User: The target is a polyhydroxyalkanoic acid system protein from Methylobacterium: MPKRLTITVPHALGAAEVRRRIDLHMDWAFRRLEAEKIRVEAEDWLGNRRAFSGSGYGQTARVAIQVADDALEVEALVPWMASLFAPVIESVGRHYVGRLLSDEAA

The starting minibinder is: DEERKRERKNEIIEELERALRLLERMKEAVEREMEEEEEPSEEMLKFLEMIDDMIDFLRSLIREVEEEM

Structure prediction before any mutation:
């Protein structure tokens, strides 16, 4: 059964600014993941929600983000085998979300 | 304020180092299982490749975070 991983990070930027930053850095993020042998496809924004699918190493995962005015929620559905790496995925995810929400990503 | 930035930075590094140690333990377990088999499966080889790549990635990420600080 796939495992659901959720990261919620508060912010005071407002939803529009976070969406802007996500769009601004998306190409970089996709190239970075491709260098790690992970191909990503993105759906269009549906309101403040955006979904992604990633594939690599014979595995497929889905990620959805929900942007609120005061928080960013990231939910990932990973295959059972990849779920053994849940702590690693969460640690890396928190790091990059933190960078996205910092002054450096503006 | 400077102390808070250093404390957050150290927390990030500690979290990443815990993840790295987990991956290293997983790698050792997979390698032991491979030694018990005459021919490892393709799925097991891909799993080991993924673990190795993740270890390399985390080591690079930890170095990057340290250099920002």
């Amino acid at each position: 059964m796939p495992k659901r991983l959720t990261i919620t990070v508060p912010h005071a930027l407002g939803a529009a600014e976070v969406r802007r930053r996500i769009d601004l850095h998306m190409d970089w993020a996709f190239r970075r993941l491709e260098a790690e042998k992970i191909r990503v496809e993105a759906e269009d924004w549906l309101g403040n929600r955006r979904a992604f699918s990633g594939s690599g190493y014979g595995q497929t995962a889905r990620v959805a983000i929900q942007v609120a005015d005061d928080a960013l929620e990231v939910e990932a559905l990973v295959p059972w085998m990849a779920s053994l790496f849940a702590p690693v995925i969460e640690s890396v995810g928190r790091h990059y979300v933190g960078r996205l929400l910092s002054d450096e990503a503006a | 304020d400077e102390e808070r930035k250093r404390e957050r930075k150290n927390e990030i590094i500690e979290e990443l180092e815990r993840a790295l140690r987990l991956l290293e333990r997983m790698k050792e377990a997979v390698e032991r299982e491979m030694e018990e088999e005459e021919e490892p499966s393709e799925e097991m080889l891909k799993f080991l490749e993924m673990i190795d790549d993740m270890i390399d990635f985390l080591r690079s990420l930890i170095r990057e975070v340290e250099e920002e600080m």

Where does it sit?

Expert: Its two helices lie against a helical stretch of the target from M81 to R99, and also reach target R32, E36, K37 and Y57. None of these binders has been made or tested; structures and binding effects alike are predictions.

User: What do A19D and M26R do? Binder A19 touches target V88, and M26 lies against target L84 and F85.

Expert: The design ranks far better and becomes the incumbent, the base for further mutations. D19 keeps V88 and adds a hydrogen bond to target S91, while R26 retains only F85. The new bond may help, though the mutations are not separated.

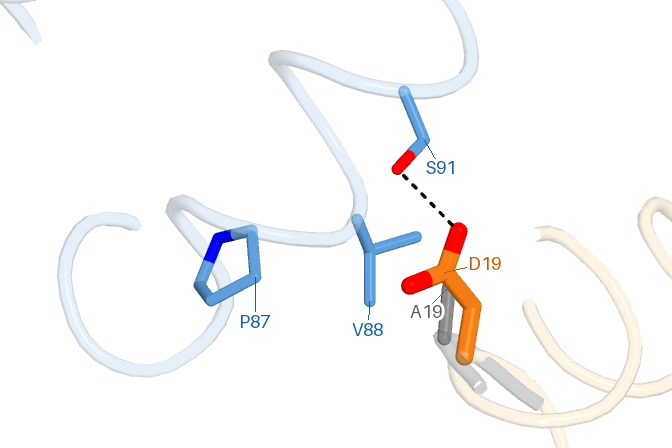
A19D near target P87, V88 and S91, with the old side chain gray, the new orange and target residues blue. These views use one predicted model apiece and draw its polar contacts as dashes; the text counts only contacts that most of the models share.

User: What about I51T, M54A and V65L? I51 touches target F85, M54 touches F85 and V88, and V65 grazes target H95.

Expert: Predicted affinity is higher, so all three carry forward. T51 and A54 still meet F85, and L65 rests on H95. Smaller side chains may let F85 settle closer, or the longer leucine may supply the gain.

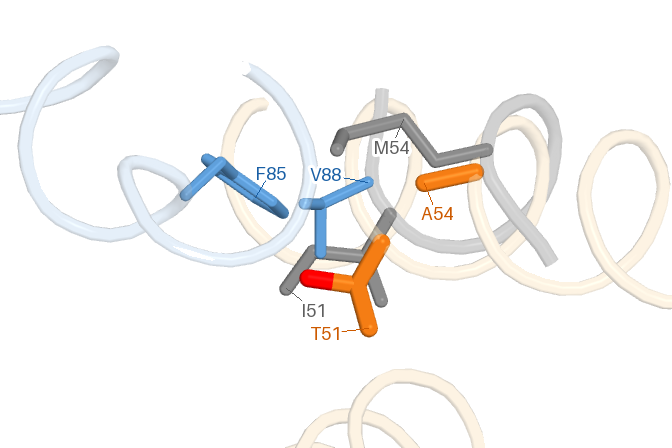
M54A and I51T beside target F85 and V88.

User: And F47A, L58W and E68W? F47 covers target L84 and F85, L58 meets target V88, and E68 has no steady partner here.

Expert: This ranks far worse, with no reliable pose. Alanine probably leaves a hydrophobic gap, and tryptophan may crowd V88.

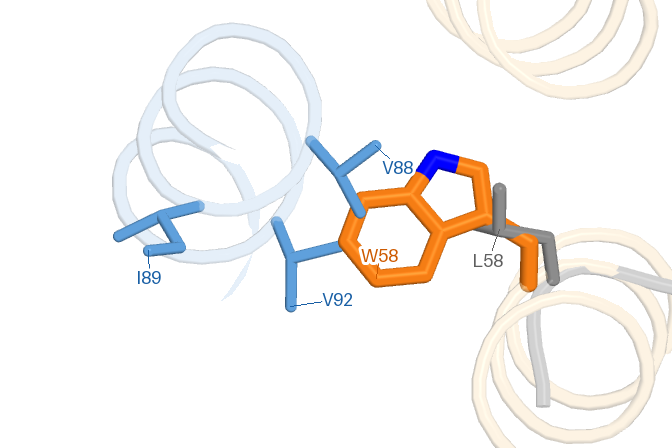
L58W laid onto the earlier pose, with target V88, I89 and V92.

User: How do E15D, D19E and E49N fare? E15 pairs with target R94, D19 contacts target V88 and S91, and E49 contacts target K37 and Y57.

Expert: They are predicted to be very harmful, leaving the placement uncertain. Polar contacts depend on reach, so changing lengths may misalign them, and asparagine cannot form the salt bridge to K37.

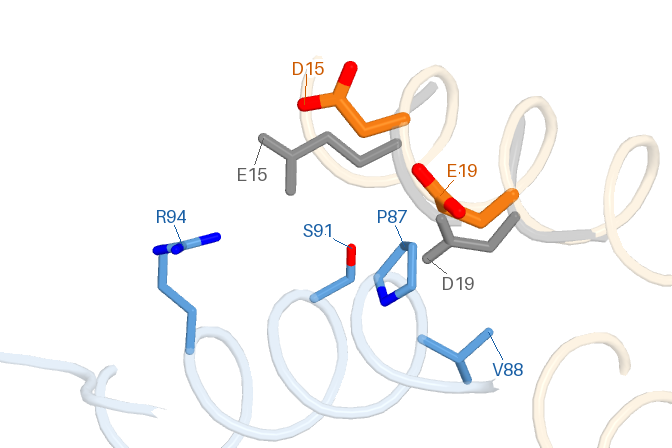
D19E and E15D laid onto the earlier pose, with target V88, S91 and R94.

User: What of L16H and F47M? L16 brushes target S91 and V92, and F47 sits on target L84 and F85.

Expert: Predicted affinity is much lower, and no dependable pose emerges. Histidine may be too polar beside V92, and flexible methionine may replace a flat ring poorly.

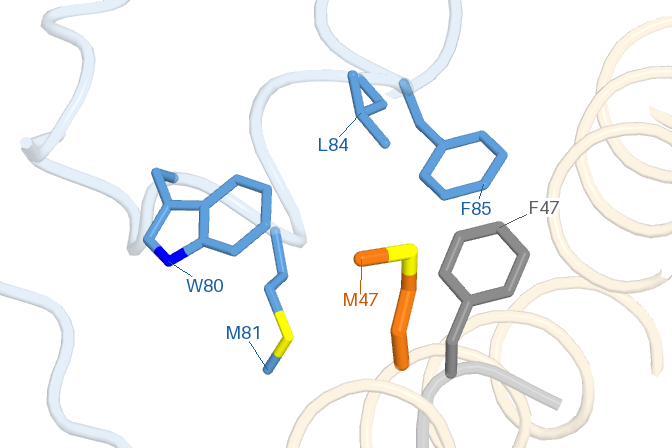
F47M near target M81, L84 and F85.

User: What happens with E43L and F57I? E43 skims target M81, and binder F57 touches target R32, E36 and V92.

Expert: The design ranks worse. L43 gains contact with M81, but I57 keeps only E36. Isoleucine's branching close to the backbone may suit this helical position poorly, though L43 could also be responsible.

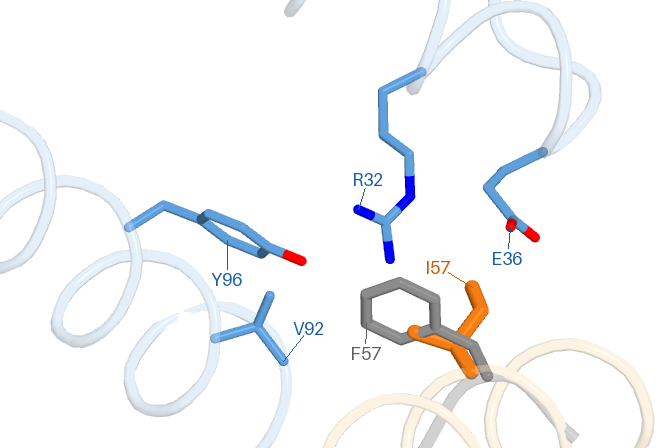
F57I among target R32, E36, V92 and Y96.

User: And R26G with T51L? In the incumbent, R26 hydrogen-bonds to the backbone of target L84, and T51 touches target F85.

Expert: The pair is predicted to be harmless but no improvement, so the incumbent stays. G26 loses its contact and L51 keeps F85. The backbone bond seems dispensable, and position 51 apparently need not be small.

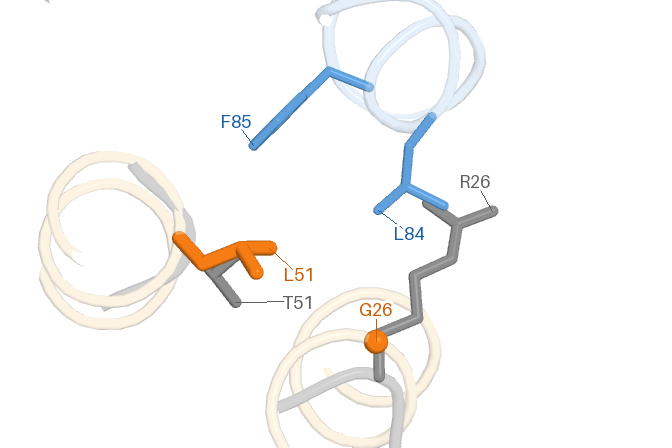
T51L and R26G beside target L84 and F85.

User: What do I12S, K46E and L65F do? I12 and L65 both touch target H95, and K46 lies against target Y57.

Expert: They are computed to be strongly unfavorable. F65 keeps H95, but S12 lets go, E46 hardly reaches Y57, and T51 loses target F85. Reduced packing on these rings is a plausible cause.

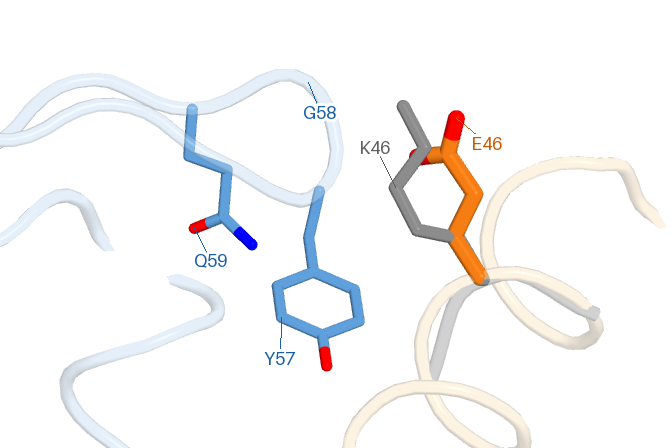
K46E near target Y57, G58 and Q59.

User: How about L58Q and E68D? L58 rests on target V88, while E68 lacks a consistent contact.

Expert: Predicted affinity drops sharply, with no trustworthy pose. Burying a polar amide against valine is the likelier problem.

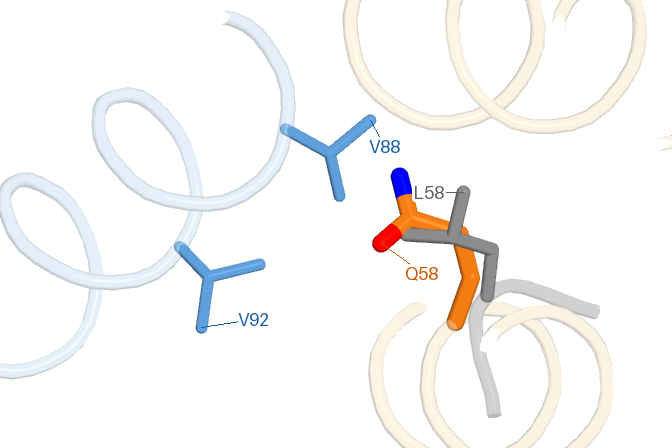
L58Q beside target V88 and V92.

User: What about E49Y and M50W? E49 pairs with target K37 and touches target Y57, while M50 spans target Y57, M81 and F85.

Expert: This design ranks far worse and cannot be placed with confidence. Tyrosine gives up the charge pair, and rigid tryptophan may not fit where methionine bends between three partners.

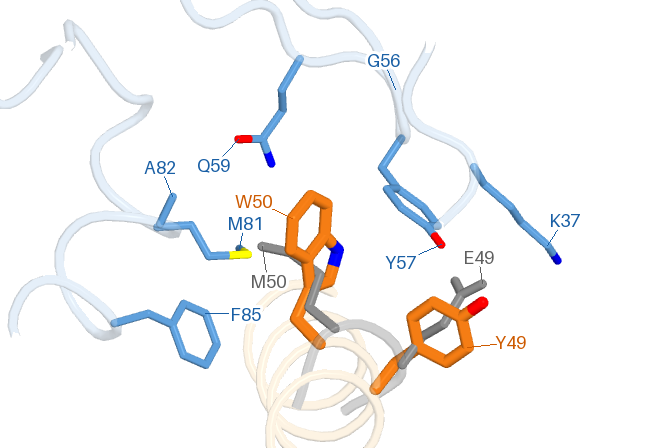
M50W and E49Y near target K37, Y57, M81 and F85.

User: And E33A with S60R? Neither old residue has a steady contact with the target.

Expert: The pair is predicted to be helpful and joins the incumbent. A33 stays off the interface, but R60 forms a salt bridge with target E36, and binder E64 gains one with target R32. These complementary charges probably explain the gain, although alanine may also stabilize its helix.

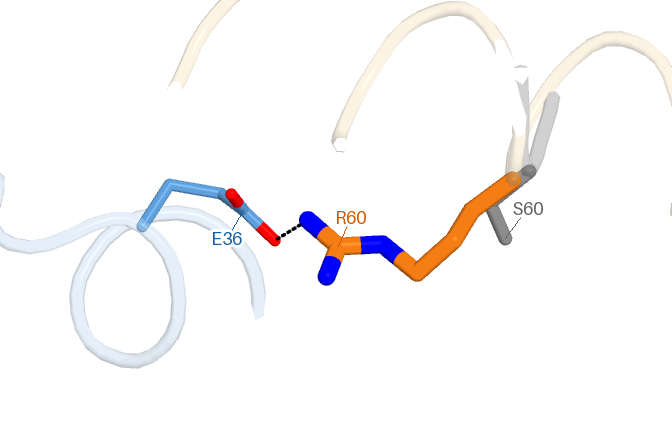
S60R beside target E36.

User: What do F47N and R60Y do? F47 now covers target M81, L84 and F85, and R60 pairs with target E36.

Expert: They are computed to be very unfavorable, and the binder shifts pose. N47 has no lasting contact, while Y60 lies against target E36, I38 and Y57. That new packing apparently cannot replace a hydrophobic anchor and a salt bridge.

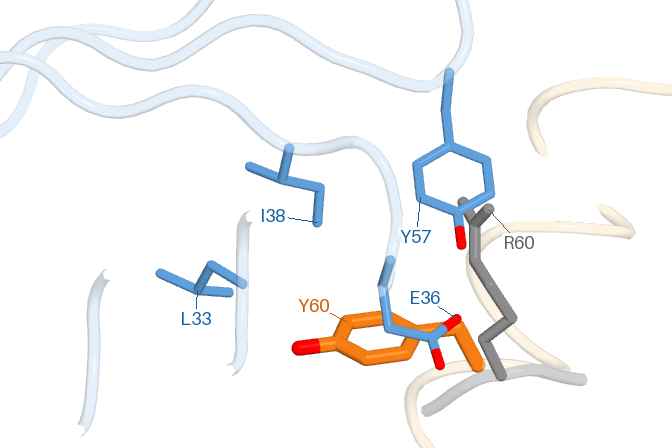
R60Y with target E36, I38 and Y57, the old binder laid onto the new pose.

User: How do L16E and E43S fare? L16 lightly touches target S91 and V92, and E43 rests on target M81.

Expert: Predicted affinity is far lower, and the pose is unresolved. A charge beside V92 is probably costly, and serine may be too short to reach M81.

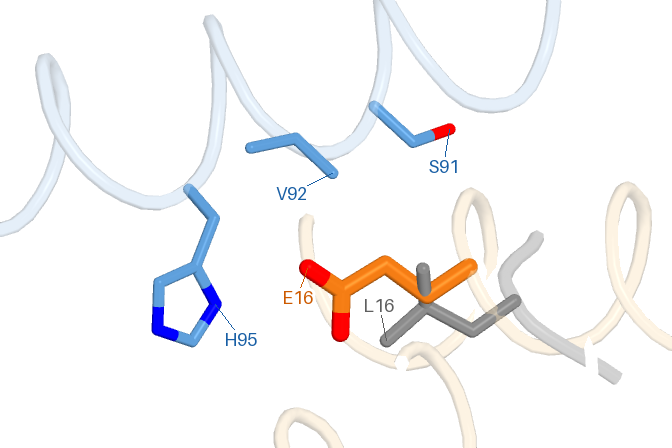
L16E near target S91, V92 and H95.

User: What of E15I, L23Y and E68M? Here E15 hydrogen-bonds to target S91, L23 touches target F85 and V88, and E68 pairs with target R99.

Expert: The trio ranks far worse, without a credible pose. Two polar partnerships become impossible, and tyrosine may overfill the leucine's space.

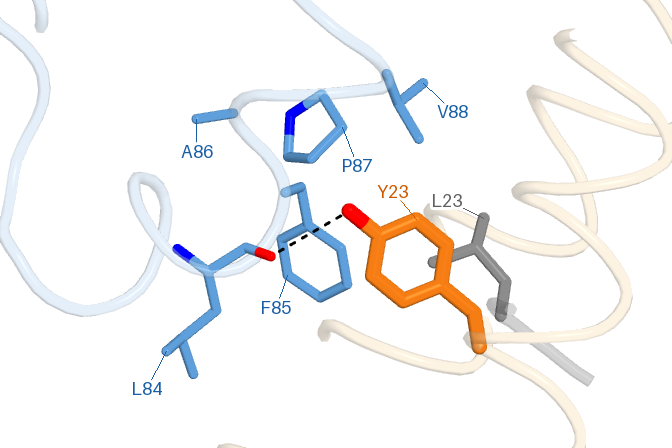
L23Y near target F85, P87 and V88.

User: And L16F, K46L and F47Y? L16 grazes target S91 and V92. K46 touches target Y57 and M81 and hydrogen-bonds to the Y57 backbone, while F47 covers target M81, L84 and F85.

Expert: The design ranks better and takes over as incumbent. F16 packs against S91, V92 and target H95, and binder L61 gains target V92 and Y96. L46 keeps its packing without the hydrogen bond, and Y47 keeps all three partners. Fuller packing around V92 is the likeliest benefit, though no mutation is isolated.

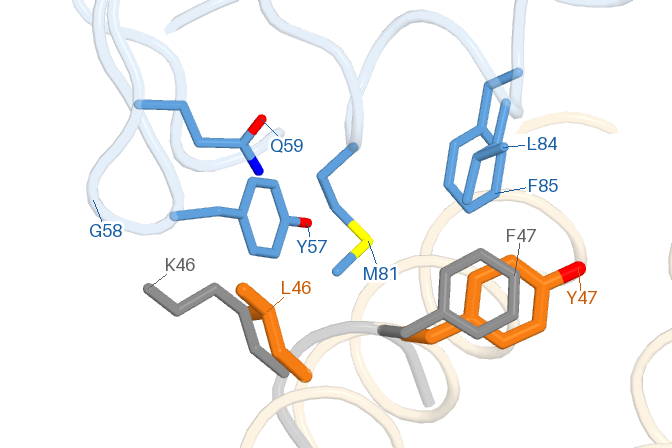
F47Y and K46L near target Y57, M81, L84 and F85.

User: What happens with F16E, E43K and T51V? F16 contacts target S91, V92 and H95, E43 touches target M81, and T51 touches target F85.

Expert: These are predicted to be very harmful. E16 only hydrogen-bonds to S91, K43 scarcely meets M81, and V51 keeps F85. Binder L61 also loses target V92 and Y96, suggesting that this hydrophobic cluster loosens without the ring.

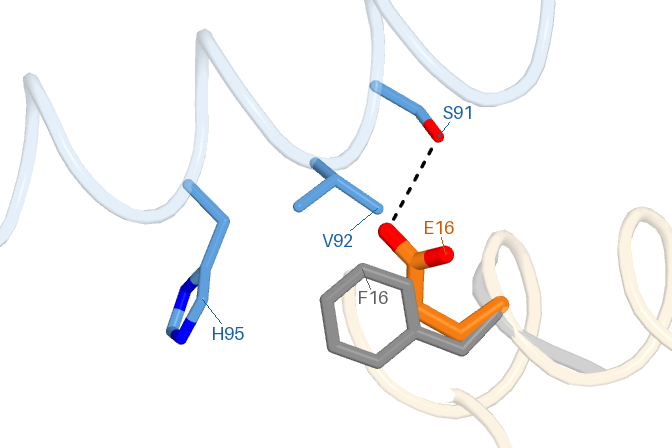
F16E beside target S91, V92 and H95.

User: How about L46T and F57L? L46 touches target Y57 and M81, and binder F57 touches target E36 and V92.

Expert: Predicted affinity is about unchanged, so the incumbent stays. T46 keeps only M81 and L57 just brushes E36, while binder M50 gains target Q59. The contacts do not clearly explain this tolerance, but position 57 apparently needs no ring.

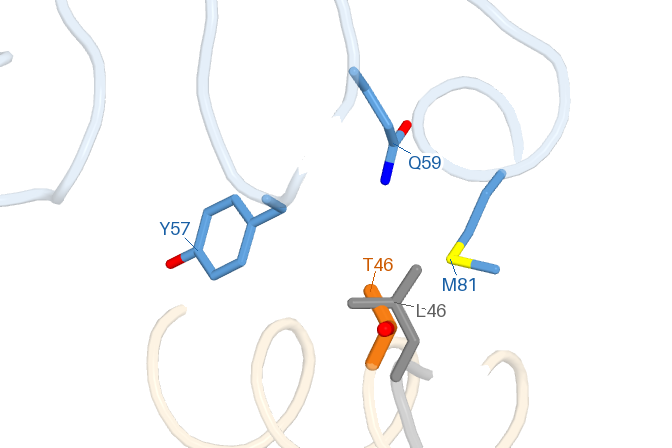
L46T near target Y57, Q59 and M81.

User: Which design is best overall?

Expert: The one carrying L16F, A19D, M26R, E33A, K46L, F47Y, I51T, M54A, S60R and V65L. It ranks far better than the start and has a confidently predicted interface: DEERKRERKNEIIEEFERDLRLLERRKEAVERAMEEEEEPSEEMLLYLEMTDDAIDFLRRLIRELEEEM

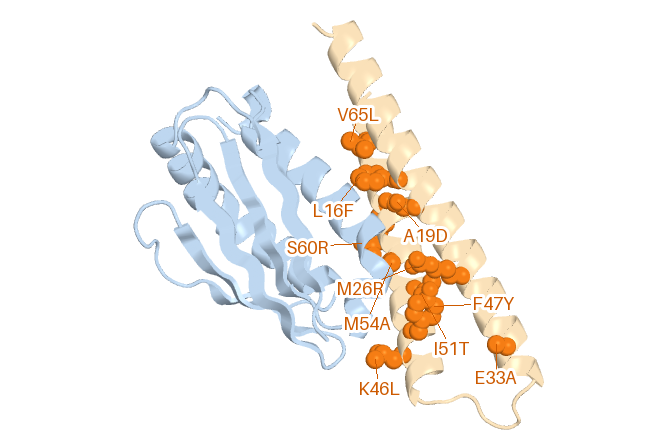
The final complex, with the target pale blue, the binder pale orange and the mutated side chains as orange spheres.

User: What does this target want from a binder?

Expert: The predictions favor a close-fitting hydrophobic center. That means an aromatic ring at binder 47 over target M81, L84 and F85, and a nonpolar residue at binder 16, preferably phenylalanine, by target V92. Binder L23, M50 and L58 cover target F85 and V88, while binder I12 and L65 flank target H95.

Around that center, they favor binder E15 and D19 by target S91, binder E49 facing target K37, and binder R60 facing target E36. Binder 26, 46 and 51 appear more tolerant.

They disfavor polar residues at binder 16 or 58, losing the ring at 47, and bulky aromatics at 23, 50 or 58. Because the mutations come in groups, each single-position preference remains an inference.